An exposed β-strand beside a helix poses two chemical problems for a binder: backbone groups need hydrogen-bond partners, and a mixture of nonpolar and charged side chains needs a complementary surface. The UPF0102 protein CMH67_03955 from Rhodospirillales presented such a site to a 70-residue minibinder.

Target sequence: MTSQQSRRHRQKWLRWAETLAVAALRLKGYRILRRNFRIPGGEIYIIACRRVTVVFIEVKARPDWVDAMALVSERQCWRIARAAEWFVMRHSEFADFDWRFAIVAVQPWSRPRHLPDAWRPAN

Starting binder: MSLASLFARAIHAAVANSKFPEHDGRPRVYMLTVRVSRPSDGDDDGALDVRYTLENENGPIVRSRRRLRR

Predicted complex (target, then binder):
Amino acid sequence: MTSQQSRRHRQKWLRWAETLAVAALRLKGYRILRRNFRIPGGEIYIIACRRVTVVFIEVKARPDWVDAMALVSERQCWRIARAAEWFVMRHSEFADFDWRFAIVAVQPWSRPRHLPDAWRPAN
Amino acid sequence: MSLASLFARAIHAAVANSKFPEHDGRPRVYMLTVRVSRPSDGDDDGALDVRYTLENENGPIVRSRRRLRR
Repeated sequence: MTSQQSRRHRQKWLRWAETLAVAALRLKGYRILRRNFRIPGGEIYIIACRRVTVVFIEVKARPDWVDAMALVSERQCWRIARAAEWFVMRHSEFADFDWRFAIVAVQPWSRPRHLPDAWRPAN
Repeated sequence: MSLASLFARAIHAAVANSKFPEHDGRPRVYMLTVRVSRPSDGDDDGALDVRYTLENENGPIVRSRRRLRR
């Protein structure tokens, strides 16, 4: 087994998490407004709306997330916030909406070193 | 205080106060949602109500509410 195989599994989970987030939004009746929204000093992966709610969504995949702050740094929080403010200020129709921020954190499959092989799932 | 500053504080507070379960080696998906709204009976000084929820595949794990000021 190689590190290449582990990298492919992590990339698969990233794409899966992104697809899952979009699917969940659409199932809940959200309309996607922007994807990969970027401005100087800010970025948001998905902006969507439903009724009087606008939601700003980021997707993160980490192999180790024992520390919640390792998922989203303070700098990343500011980048998300700047992009959300910029979007709202240019789209006055959302000024009185409820604003939601969502961070979807995905931990890919990882093999703990001390688990016995007999316990490991059959894949 | 700018709207971005309030948003950033809200998101950071939600992340800092979220406690993720210990890792068991299996794939997990968590969703941290932060809702920002004006207080219903609120002061007009720009204070915001912040609610956040941490969820996994089995539903909500943590819910909390805070008020942020300018």

The binder laid its first helix against the target helix bearing C77 and E85, and paired its first strand with target residues W99 to Q107. Every structure and binding verdict here came from prediction, not measurement. Each variant was made from the parent sequence, meaning the best design up to that point.

The first variant carried I11L, H12I and K19R. Binder I11 had touched target C77, I80 and F101, H12 had met target M69, E74 and C77, and K19 had no lasting partner. The variant was predicted to bind better and became the parent sequence. L11 kept the same neighbors, I12 retained E74 and C77, and R19 remained free. A better nonpolar fit between the helices was plausible, although no replacement was isolated.

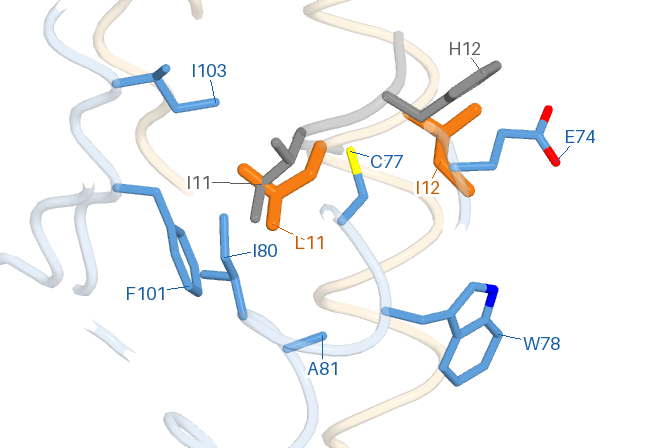
I11L and H12I near target E74, C77, I80 and F101, with old side chains gray, new ones orange and target residues blue. Throughout, dashed lines are the polar contacts of just the one model drawn; some don't hold up in repeat predictions, and the text doesn't count them.

Next came H23P and S40D, both in loops. H23 had touched target W65 and Q107 and hydrogen-bonded to S110, while S40 lacked a partner. Predicted binding improved, and both replacements were carried forward. P23 lay against target R62, and the backbone of binder R26 bonded to target Q107. Proline restricts backbone rotation and may have favored a useful loop shape.

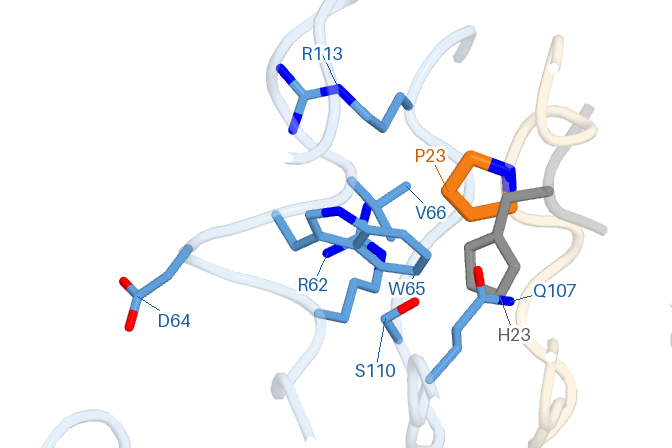
H23P among target R62, W65, Q107 and S110.

L3K, F7A and T33D were then combined. In the helix, L3 had contacted target E85 and V88, and F7 target A81, A84, E85, W99 and F101; in the strand, T33 had grazed target F101 and A102. This variant was predicted to bind far worse. K3 touched only W99 and A7 only W99 and F101, while D33 formed a salt bridge with target R100. Lost packing against the target helix probably outweighed the new charge pair.

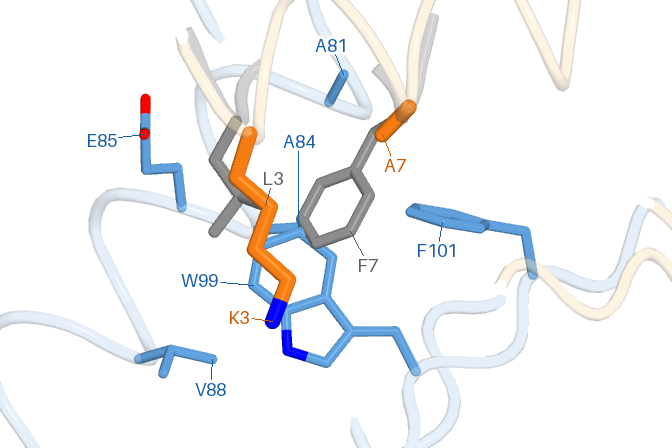
F7A and L3K beside target A81, E85, V88, W99 and F101.

Another variant joined F7I, at that broadly packed ring, with V15I and L32Y. V15 had skimmed target C77 and I103, and L32 had paired with the backbone of I103. The prediction was for worse binding. Positions 15 and 32 kept their contacts, but I7 reached only target A81 and F101, suggesting that a branched side chain covered this patch less well.

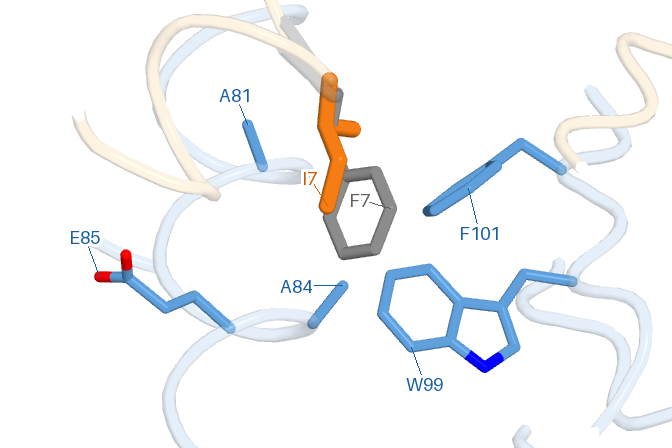
F7I with target A81, A84, E85, W99 and F101.

L11M, D24P and G25K followed. L11 had rested on target C77, I80 and F101, D24 had brushed target Q107 and P112, and G25 had shared a backbone hydrogen bond with target S110. Modelled binding was much worse. M11 added target A81, but P24 and K25 lost touch with the target, the binder shifted, and its V36 lost backbone pairing with target W99. Introducing proline while removing a flexible glycine may have distorted the loop.

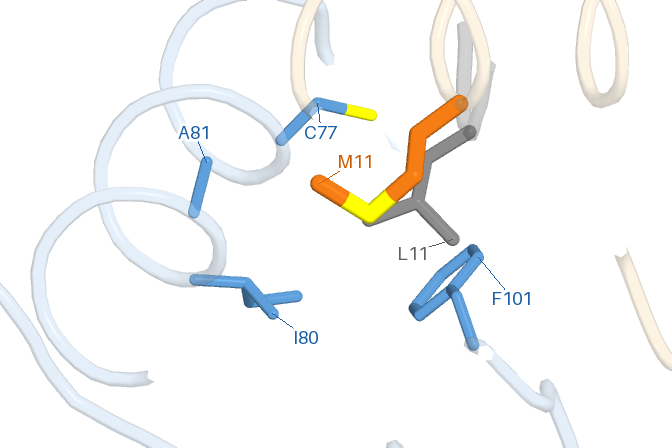
L11M against target C77, I80, A81 and F101.

S18F, E22H and P27N all fell in that loop. S18 had been free, E22 had grazed target H114, and P27 had leaned on target W13 and W109. The variant was predicted to bind worse. F18 found no partner, H22 met target L115, and N27 only brushed target Q107. Losing the proline's packing on the tryptophans was one likely cost.

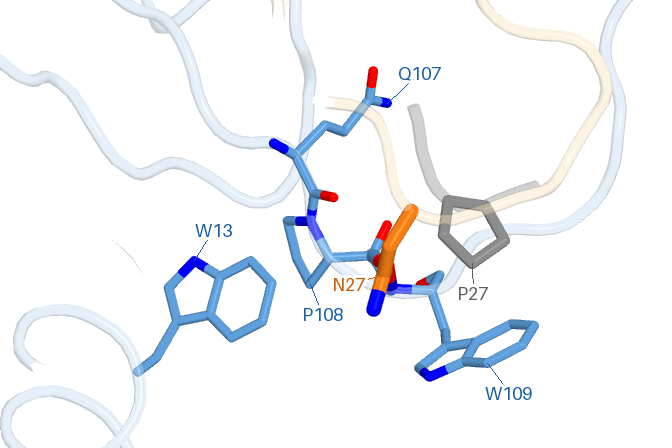
P27N near target W13, Q107, P108 and W109.

I12R and T33S changed the isoleucine lying on target E74 and C77 and the lightly engaged strand threonine. Far worse binding was predicted. R12 kept both neighbors and even formed a salt bridge with E74, while S33 behaved like T33, so the contacts did not explain the decline.

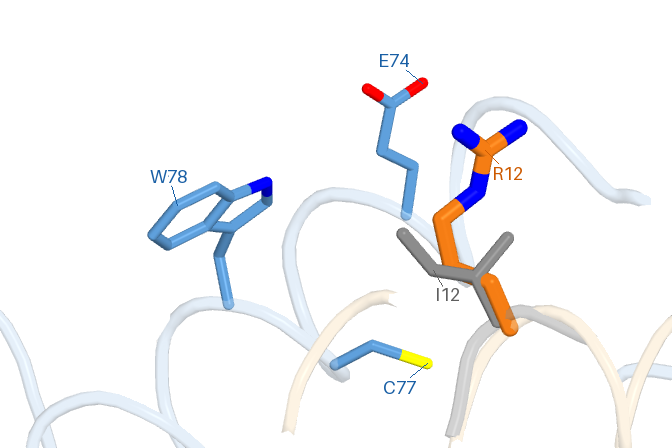
I12R beside target E74, C77 and W78.

R19P was paired with R28K. R19 had no persistent contact, whereas R28 both lay against target Q107 and bonded to its backbone. Predicted binding was essentially unchanged, and the parent sequence stayed. P19 remained free and K28 kept only the backbone bond, suggesting that the arginine's packing mattered little.

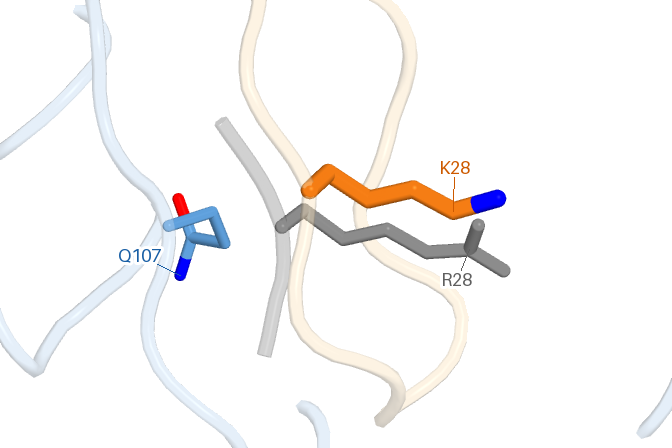
R28K next to target Q107.

F7A was then tried with R35H. F7 had spanned the target's helix and strand, and R35 had formed a salt bridge with target D98 while lying against the like-charged R100. The pair was predicted to bind worse. A7 retained target A81, W99 and F101 but lost A84 and E85, and H35 exchanged the salt bridge for a hydrogen bond. Either change could have contributed.

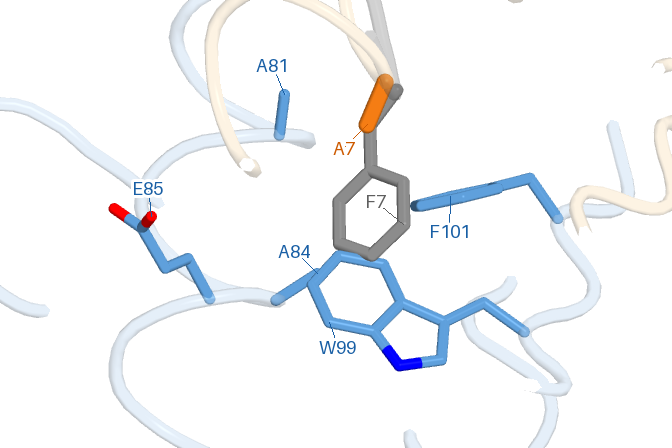
F7A among target A81, A84, E85, W99 and F101.

V15A and F20L came next. V15 had made glancing contact with target C77 and I103, and F20, in the loop, had rested on target W65. This variant was predicted to bind better and became the parent sequence. A15 grazed target V72, while L20 touched target R62, M69 and L71 and made a backbone hydrogen bond with M69. Binder R19 and E22 also reached M69. The two smaller side chains may have let the loop settle closer.

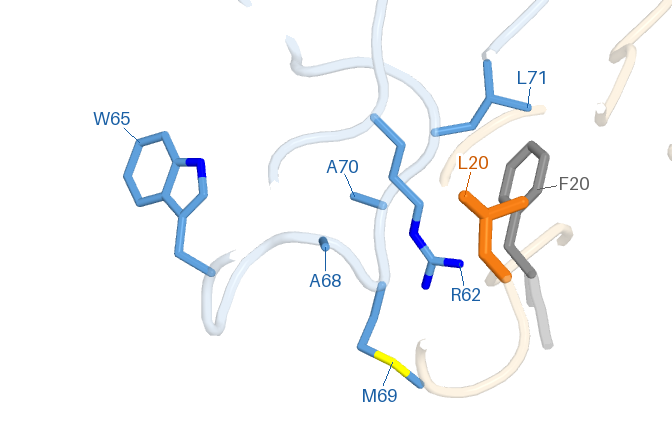
F20L near target R62, W65, M69 and L71.

On this background, L3K was combined with S37R. L3 had contacted target E85, V88 and W99, and S37 had skimmed target F97 and D98. Computed binding was far worse. K3 kept W99 and bonded to the backbone of F97, R37 found no partner, and the binder shifted. The backbones of binder residues 3 and 4 lost their hydrogen bonds to E85, suggesting that the start of the helix had been unseated.

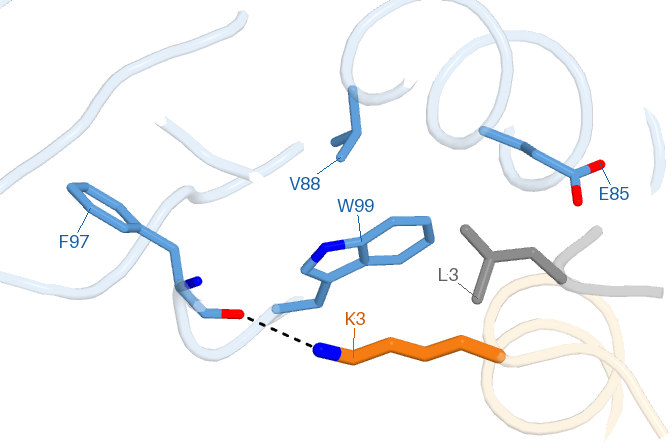
L3K with target E85, V88, F97 and W99.

L3K and T33D altered the same leucine and the threonine bordering target F101 and A102. This variant, too, was predicted to bind much worse. K3 kept target W99 and the backbone bond to E85 but no longer packed against E85 or V88, while D33 paired with target R100. All three variants containing L3K had fallen sharply, implicating the leucine's nonpolar packing, though L3K was never tested alone.

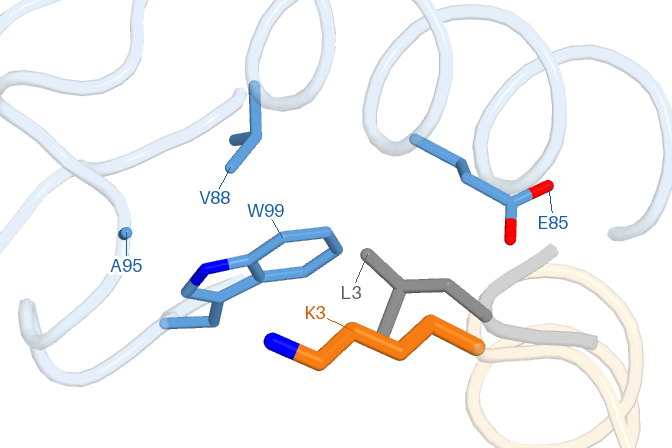
L3K beside target E85, V88, A95 and W99.

F7A was next joined by M31V. The F7 ring now reached target V88 as well as its earlier partners, and M31 lay on target V104. The variant was predicted to bind about as well as the parent sequence, which was retained. A7 touched only target A81 and W99, and V31 kept V104. New contacts from binder L3 and V36 to target F97 may have compensated for the missing ring.

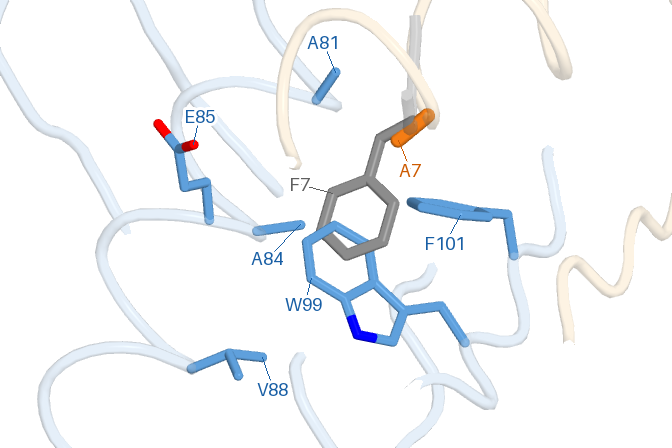
F7A near target A81, V88, W99 and F101.

A further variant combined F7A, N17Q and T33D, changing the same ring, a helix residue without a target partner, and the threonine near target F101 and A102. Predicted binding was worse. A7 touched target A81, W99 and F101, Q17 stayed free, and D33 paired with target R100, but binder R35 lost its salt bridge to target D98. Trading one charge pair for another apparently did not repay the reduced packing.

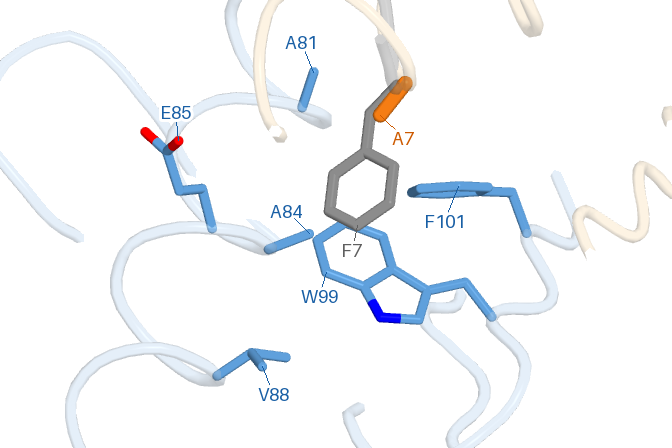
F7A against target A81, A84, E85, V88, W99 and F101.

M1P, T33D and R35T were made together. M1 had been free, T33 lightly engaged, and R35 in contact with target D98 and R100. The binding prediction hardly moved, and the variant was not kept. P1 stayed free, D33 formed its salt bridge with R100, and T35 merely brushed target W99 and R100. The new pair, with relief of arginine repulsion, may have balanced the lost bridge to D98.

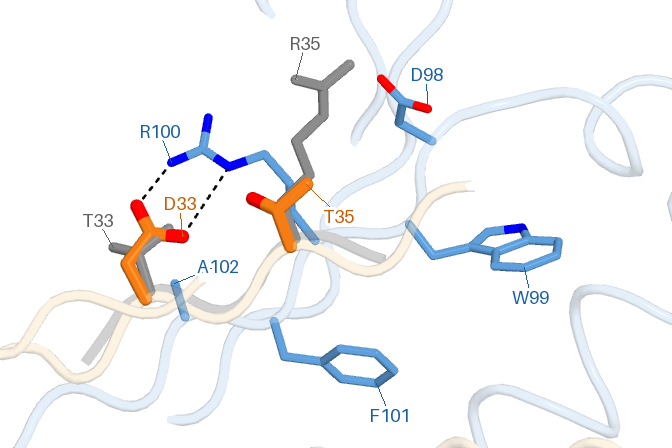
R35T and T33D opposite target D98, W99, R100, F101 and A102.

P21R, R26D and V34I changed residues whose backbones had bonded to target R62, Q107 and F101, respectively. The variant was predicted to bind far worse. I34 kept its bond and added packing on F101, but R21 and D26 lost their bonds, the binder shifted, and its L20 left target R62 and M69. Disruption of the loop seemed the likeliest cause.

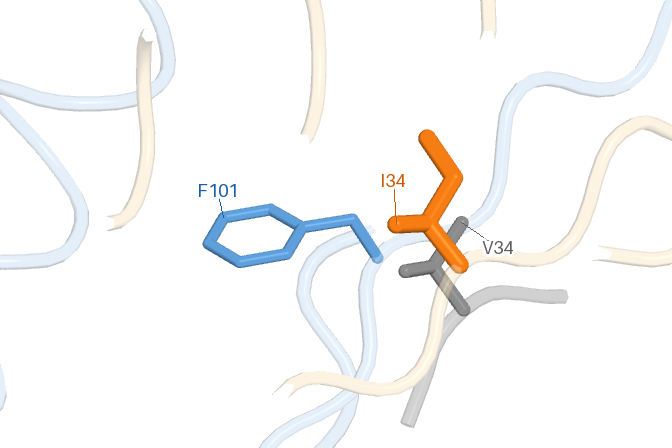
V34I beside target F101.

The best design therefore carried I11L, H12I, V15A, K19R, F20L, H23P and S40D. It was predicted to bind far better than the starting binder, through a confidently modelled interface.

Final sequence: MSLASLFARALIAAAANSRLPEPDGRPRVYMLTVRVSRPDDGDDDGALDVRYTLENENGPIVRSRRRLRR

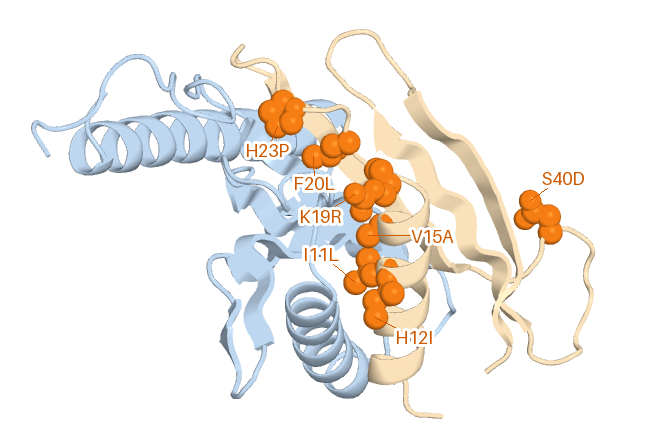
The final complex, with the target pale blue, the binder pale orange and side chains that differ from the start as orange spheres.

The predictions favored a nonpolar face on the binder helix: leucine at position 3 against target V88 and W99, phenylalanine at 7 between the target's helix and strand, and leucine and isoleucine at 11 and 12 around target C77. Variants with lysine at 3 or arginine at 12 fared badly despite nearby target glutamates, and those with a smaller residue at 7 usually, though not always, lost ground.

In the binder loop, the predictions favored leucine at 20 near target M69 and L71, accompanied by alanine at helix position 15, and proline at 23. They also argued for preserving P21 and D24 through P27, although these were changed only in combination. The binder strand relied on backbone pairing at positions 28, 30, 32, 34 and 36 and tolerated several side-chain replacements. No variant that added a salt bridge improved predicted binding, so the trade to avoid was giving up nonpolar packing or backbone hydrogen bonds for a new charge pair.